The starting design was an 81-residue minibinder, modelled against a flavin reductase family protein from Actinomycetes. It sat with its first helix along the target, supported by its fourth helix and by loops, including the C-terminal tail. All structures and binding effects described here were computed, not measured in a laboratory.

Target sequence: MNHENGFISPAPAAEFRAAMAEVCTPISVVTTVEDGRPYGTTVSAFLSLSMTPPMVLVSLGKQSHLLEVMRRTSAFGLNVLATGQSEFALHFGTKAPDKFSGIDWSYECGSARLPGVAVWVAGTVDTFVEGGDHVLMLGNVAAADTTELAPLTYHAHAFGTHHRFAEAS

Starting design: GVFDLVFEFLRLMSEFTRAGFKDEDLKARLYEALRKIGIAGGSEKTEEFLERFKKVLSNNEDPYPVFEELADDIGFDTNFL

Here is the predicted structure of the unmutated complex.
């Protein structure tokens, strides 16, 4: 940081980017459905926002096609990927126009559920909040479903998974 | 795959950032990594991106924005990176 004029300058983008690469994150595919057509994109920036009421927060780029559609549908699906699903993370991380072709997704709670995910959370949009070059979707949770599958993680530009200390393999 | 080349590039970028954008060996490795991405990703603008990348590297500046433009050209959504 530069203190020459009594100001604290923003961190350089490169240093922030390098730092955030060291933060381990889960990986999801966030979805919505409009007129029977599913839309989805890979997201690492999501969290549990509130317990009373149950809410999630998802950060989406301002130019995201999914965000544009979601502003109209007001519905979301949060597909937290399982350790074996890095191909979904990569696939939904592209701009392909028909990402769901050949995928056995199901319409649930107003959105698209991918097969075999570790966690499914779905509901409706409460509000959108501007945050720099991103928009935060604050979602009211109407459905939540879990499995015993280990989560897919992303750390230092590599996919991984979670192992409990007593069961590392 | 193109994604493996992208992840290799990103790891090199982290090293380059920690080295203050001045490490000549990392510059050469980043240049080659970007070239491989452009070729594997099918970018018809690969030569143009490489020329801009080399100029940014010669100024000891952050070359990441050039990578972002190439990634967009080959259809990457970089939101989760």
């Amino acid at each position: 940081m530069n203190h020459e004029n009594g100001f604290i300058s923003p961190a350089p983008a490169a240093e922030f980017r390098a730092a955030m690469a060291e933060v381990c994150t889960p990986i999801s595919v966030v979805t919505t459905v409009e007129d029977g057509r599913p839309y989805g994109t890979t997201v690492s920036a999501f969290l549990s926002l509130s317990m009373t009421p149950p809410m999630v927060l998802v950060s989406l780029g301002k130019q995201s096609h999914l965000l544009e559609v979601m502003r109209r549908t007001s519905a979301f699906g949060l597909n937290v990927l399982a350790t074996g699903q890095s191909e979904f993370a990569l696939h939904f991380g592209t701009k392909a126009p028909d990402k769901f072709s050949g995928i056995d997704w199901s319409y649930e709670c107003g959105s698209a559920r991918l097969p075999g995910v570790a966690v499914w959370v779905a509901g409706t949009v409460d509000t959108f909040v501007e945050g720099g070059d991103h928009v935060l979707m604050l979602g009211n949770v109407a459905a939540a479903d879990t499995t015993e599958l280990a989560p897919l993680t992303y750390h230092a530009h590599a996919f991984g998974t979670h192992h409990r200390f007593a069961e590392a393999s | 795959g193109v994604f493996d080349l992208v992840f290799e590039f990103l790891r090199l970028m982290s090293e380059f950032t920690r080295a203050g954008f001045k490490d000549e060996d990392l510059k050469a490795r980043l240049y080659e990594a970007l070239r491989k991405i452009g070729i594997a990703g099918g970018s018809e603008k690969t030569e143009e991106f490489l020329e801009r990348f080399k100029k940014v590297l010669s100024n000891n500046e952050d070359p990441y924005p050039v990578f972002e433009e190439l990634a967009d050209d080959i259809g990457f959504d970089t939101n989760f990176l």

On the binder's first helix, Phe3 and Phe7 met the target's Leu90, while Phe7, Leu10 and Arg11 gathered around target His157. Binder Thr17 and Phe21 rested against target Ala14. The binder's Asp62 and Asp72 formed salt bridges with target Arg17 and Lys95, respectively, and its tail made backbone hydrogen bonds to target Lys95, Gly93 and Ser44. This design was the initial reference, the best so far against which a variant was judged.

The p.Phe76Tyr variant was predicted to keep the affinity of the reference. In the tail, phenylalanine had only grazed target Gly93 and Lys95. Tyrosine lay against target Thr94, but binder Phe3 lost that same partner and binder Phe80 lost its hydrogen bond to target Ser44. The changes may have cancelled, and the mutation was not kept.

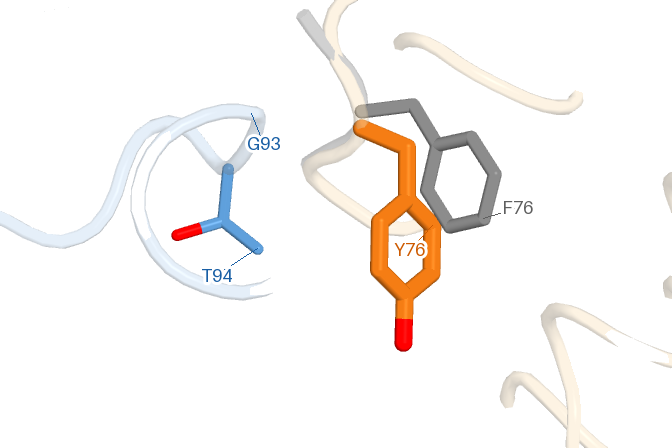
The p.Phe76Tyr site, with the old side chain in gray, the new one in orange, and target Gly93 and Thr94 in blue. The close-ups each come from a single predicted structure, whose polar contacts are dashed; some don't hold up in repeat predictions, and the text doesn't count them.

The mutation p.Leu10His made predicted binding weaker. Both side chains leaned on target His157 from the first helix, and binder Ser14 even gained a hydrogen bond to it. The contacts did not explain the loss, though a nonpolar leucine may cover that ring better.

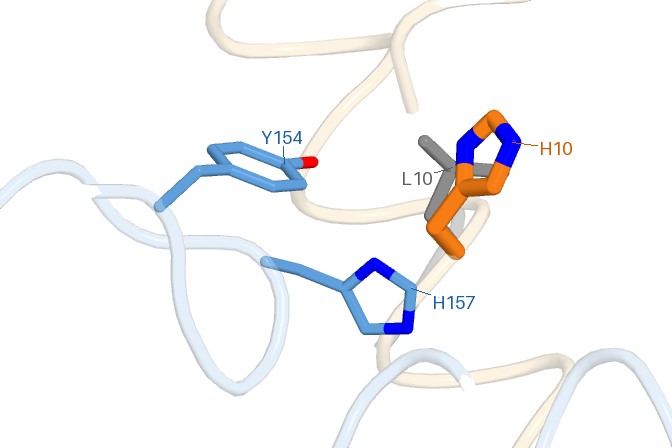
The p.Leu10His site with target Tyr154 and His157.

The computed effect of p.Phe3Asp on binding was negative. The ring near the start of the first helix had spanned target Leu90 and Thr94, whereas aspartate reached only Leu90. A short, charged group was probably a poor partner for that hydrophobic side chain.

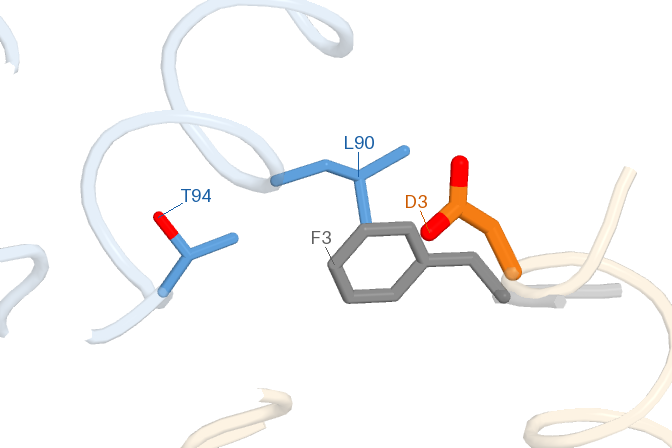
The p.Phe3Asp site with target Leu90 and Thr94.

The fourth-helix mutations p.Tyr64Gln and p.Asp72Tyr were evaluated together, and the prediction was unfavorable. Gln64 still lay against target Arg17. Tyr72 exchanged the salt bridge to target Lys95 for packing and a backbone hydrogen bond, while binder Phe80 lost its bond to target Ser44. Losing the charge pair may have hurt, but neither mutation could be blamed alone.

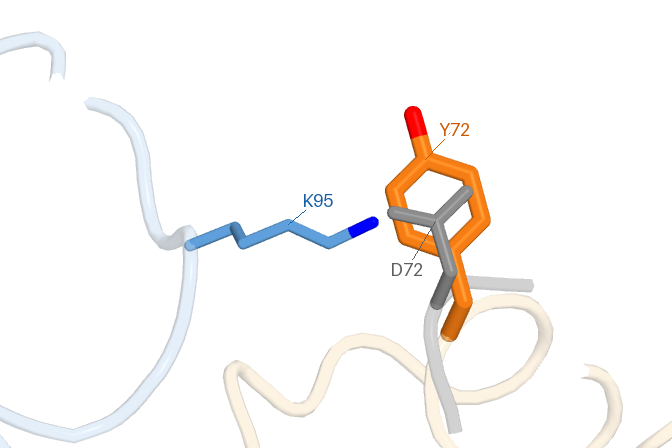
The p.Asp72Tyr site with target Lys95.

Modelling placed p.Asp77Pro below the reference. The tail aspartate had made a main-chain hydrogen bond with target Gly93. Proline touched target Leu90, Gly93 and Thr94, but that bond disappeared, as did the one between binder Gly75 and target Lys95. Binder Phe3 and Phe7 also lost some packing. Proline, rigid and lacking an amide hydrogen, probably disrupted the backbone pairing.

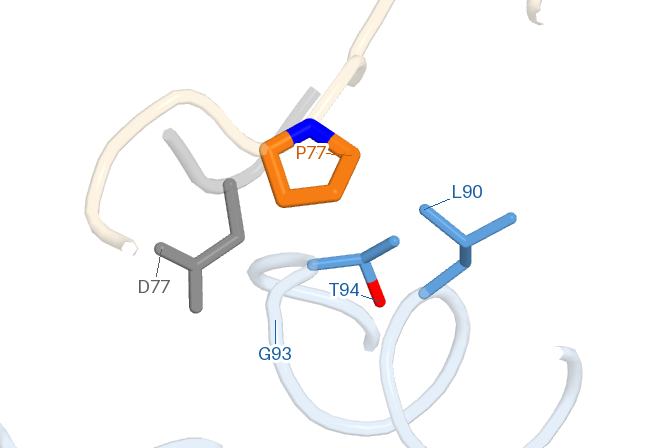
The p.Asp77Pro site with target Leu90, Gly93 and Thr94, the old binder laid onto the new pose.

With p.Asp77Leu in place, the modelled target was engaged about as well as by the reference. Leucine preserved the main-chain bond to target Gly93 and packed along target Gly93, Thr94 and Lys95. Set beside proline, this suggested that the backbone mattered more here than the charge. Asp77 stayed.

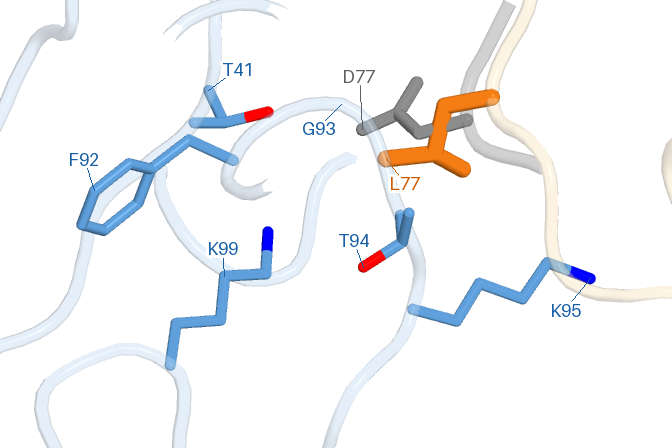
The p.Asp77Leu site with target residues including Gly93, Thr94 and Lys95.

The p.Asp62Arg variant was predicted to lose a great deal of affinity. The loop aspartate had paired with target Arg17, and the mutation put a positive charge in its place. Repulsion was a likely cause, although the variant could not be positioned reliably enough to read new contacts.

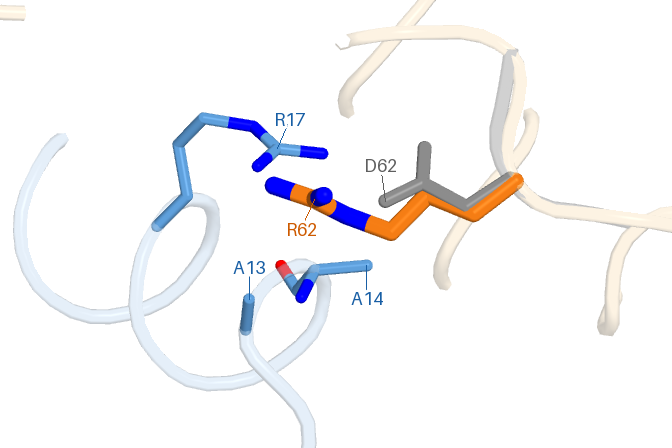
The p.Asp62Arg variant laid onto the earlier design's pose, with target Ala13, Ala14 and Arg17.

The mutation p.Phe80Trp made predicted binding stronger. The tail phenylalanine had rested on target Thr42 and Gly93. Tryptophan reached target Ile27, Thr42, Val43, Leu90, Tyr154 and Phe159, while keeping the backbone bond to Ser44. The larger indole apparently filled a mostly hydrophobic hollow more completely, and this variant became the reference.

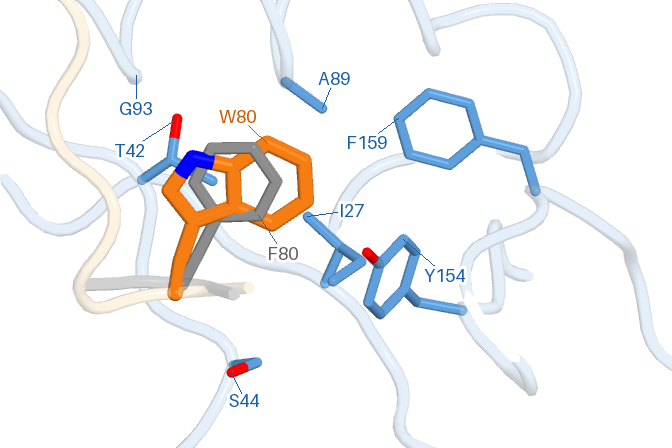
The p.Phe80Trp site with target residues including Ile27, Thr42, Tyr154 and Phe159.

The modelled effect of p.Arg11Leu was negative. From the first helix, arginine had both lain against target His157 and hydrogen-bonded to its backbone. Leucine kept only the packing, and a new bond from binder Ser14 to that histidine did not make up the difference. The lost polar contact may have mattered in this background, or leucine itself may have fitted poorly.

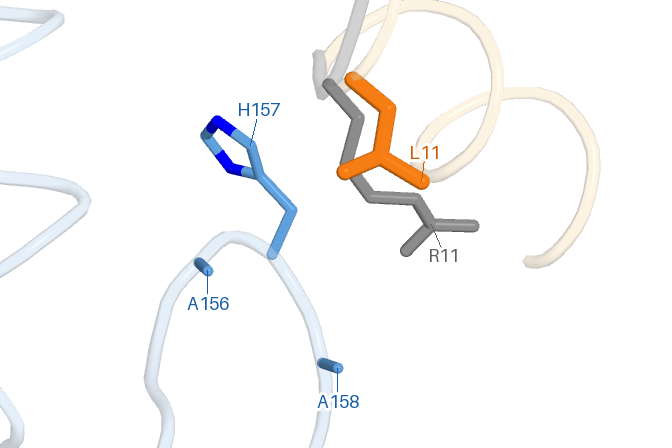
The p.Arg11Leu site with target Ala156, His157 and Ala158.

When p.Leu81Ile was evaluated, the prediction was neutral. In the reference, the binder's last residue only brushed target Tyr154 and His157. Isoleucine settled more closely against Tyr154 without apparent benefit, so leucine was retained.

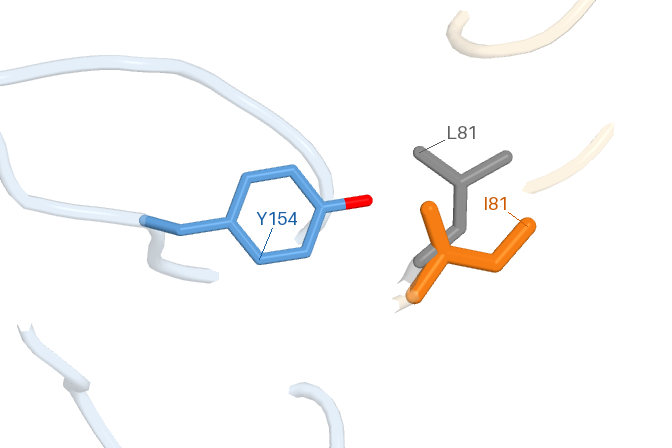
The p.Leu81Ile site with target Tyr154.

The calculations put p.Phe7Tyr far below the reference. This first-helix phenylalanine had nestled among target Leu90, Tyr154, His157 and Phe159, but tyrosine kept only a glancing contact with His157. Binder Arg11 also lost its hydrogen bond to the target backbone. The added hydroxyl probably found neither room nor a polar partner in that hydrophobic site.

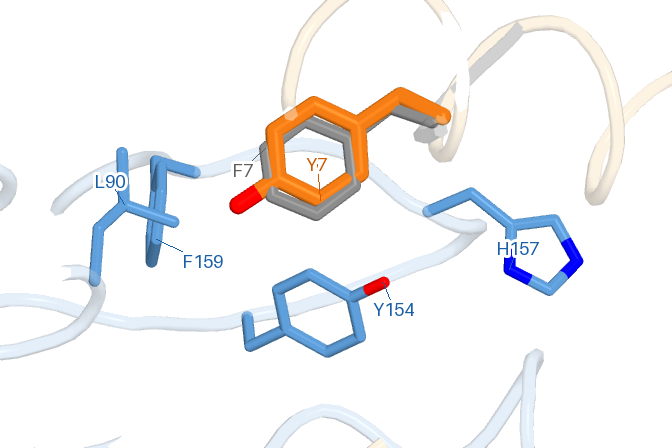
The p.Phe7Tyr site with target Leu90, Tyr154, His157 and Phe159.

With p.Asp62Ala in place, predicted engagement was worse than for the reference. Alanine gave up the loop's salt bridge to target Arg17 and scarcely reached target Ala14. Binder Glu68 paired with the arginine instead, apparently an inadequate substitute. Removing the charge cost less than reversing it had, consistent with an electrostatic role.

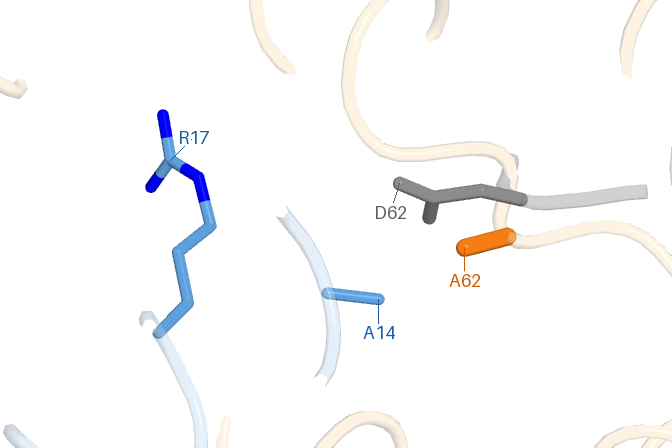
The p.Asp62Ala site with target Ala14 and Arg17.

The variant combining p.Ser14Asp and p.Asn79Asp was predicted to gain affinity. Both original residues had made only marginal contacts. On the first helix, Asp14 packed against target Ala18 and hydrogen-bonded to target His157, despite the like charge of target Glu22 nearby. In the tail, Asp79 lay against target His134 and hydrogen-bonded to it. Carboxylates are good acceptors for histidine, but the two contributions could not be separated. Both mutations entered the reference.

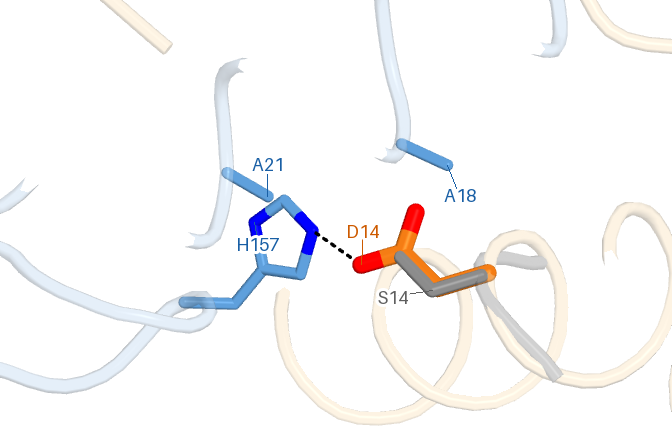
The p.Ser14Asp site with target Ala18, Ala21 and His157.

The mutation p.Arg11Thr left predicted binding essentially unchanged. Threonine lost the bond to the backbone of target His157 and only skimmed that residue and Ala156, while binder Asp14 gained packing against the histidine. That support might explain why threonine was tolerated when leucine had not been, but side chain and background both differed. Arg11 was kept.

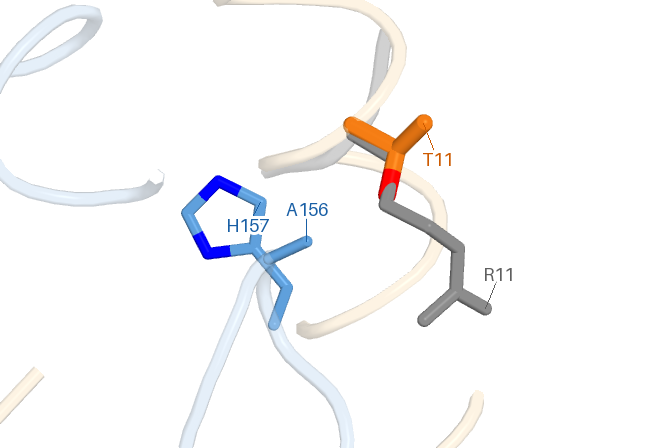
The p.Arg11Thr site with target Ala156 and His157.

The computed effect of p.Trp80Ala was negative. Alanine touched only target Thr42 and Gly93, surrendering the indole's broad hydrophobic contact and the backbone bond to target Ser44. Binder Leu81 picked up target Thr42 and Phe159, but seemingly could not replace the large ring.

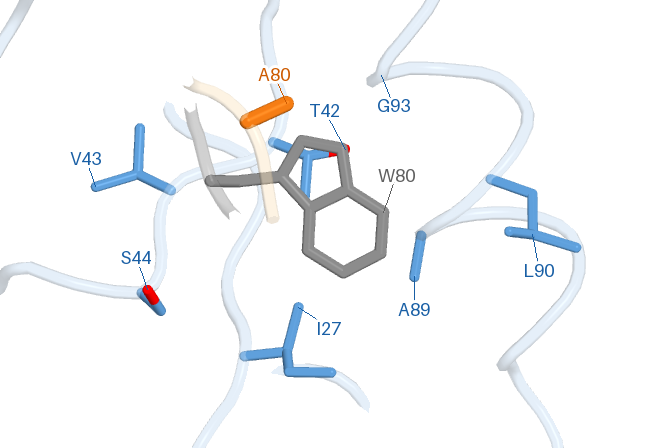
The p.Trp80Ala site with target residues including Ile27, Thr42, Ser44 and Gly93.

On evaluation of p.Tyr64Glu, the prediction was unfavorable. Like tyrosine, glutamate lay against target Arg17 from the fourth helix, and it added a salt bridge, so the contacts alone did not account for the result. Perhaps the arginine, already paired with binder Asp62, was better served by an aromatic face than by another acid.

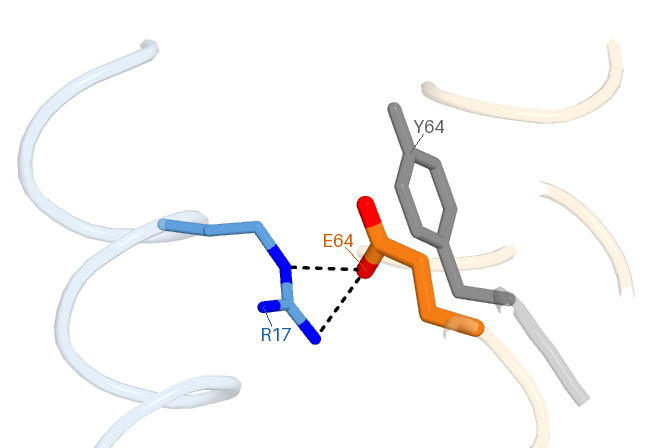
The p.Tyr64Glu site with target Arg17.

Modelling placed p.Leu81Phe level with the reference, and it was not adopted. Either side chain made only faint contact with target Tyr154. As with isoleucine, the binder's terminus seemed indifferent to which hydrophobic residue it carried.

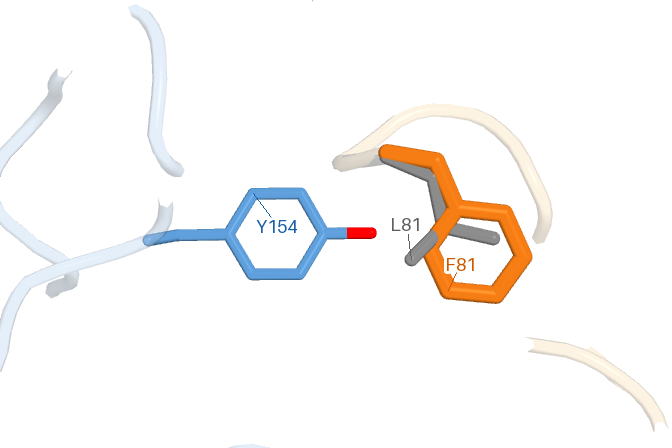
The p.Leu81Phe site with target Tyr154.

With p.Phe76Ile in place, the target was predicted to be engaged better than by the reference. Isoleucine, like phenylalanine, hardly touched target Gly93 and Lys95. Nearby, however, binder Asp77 gained a hydrogen bond to target Thr41, and binder Trp80 gained contact with target Gly93. The smaller, branched side chain may have let the tail settle in a way neither aromatic residue had. The mutation was kept.

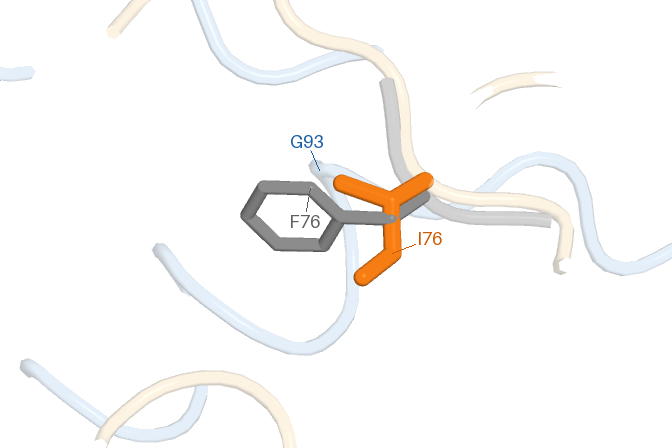
The p.Phe76Ile site with target Gly93.

That variant was the best overall, carrying p.Ser14Asp, p.Phe76Ile, p.Asn79Asp and p.Phe80Trp. Its predicted binding was far better than that of the starting design, and its interface was modelled with confidence.

Final design: GVFDLVFEFLRLMDEFTRAGFKDEDLKARLYEALRKIGIAGGSEKTEEFLERFKKVLSNNEDPYPVFEELADDIGIDTDWL

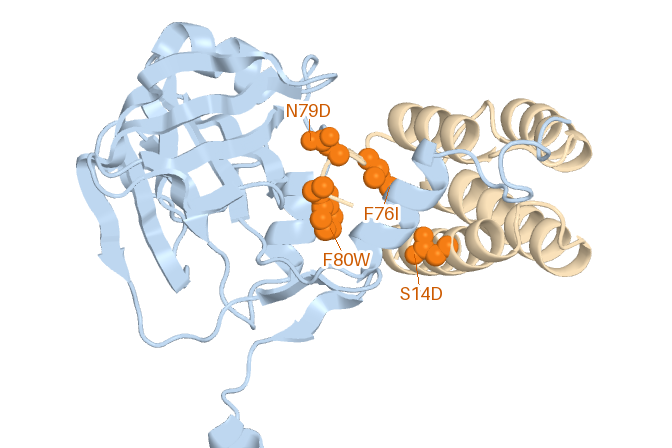
The whole final complex, with the target in pale blue, the binder in pale orange, and side chains that differ from the start as orange spheres.

Taken together, the predictions favored aromatic anchors around target Leu90, Tyr154 and Phe159: phenylalanine at binder positions 3 and 7, and tryptophan at 80. Beside target His157 they preferred leucine at binder position 10, with arginine at 11, although threonine served once Asp14 was present. Target Arg17 was best met by the binder's Asp62 and Tyr64. Aspartates at binder positions 14 and 79, facing target histidines, were favored as a pair, while Asp72, bridging to target Lys95, was never tested alone.

In the binder's tail, the models favored isoleucine at 76 and a backbone free to pair with target Gly93 and Lys95, with latitude among hydrophobic residues at 81. They argued against charge at 3, a hydroxyl on the ring at 7, histidine at 10, leucine at 11, glutamate at 64, proline at 77, a small residue at 80, and removing or, especially, reversing the charge at 62.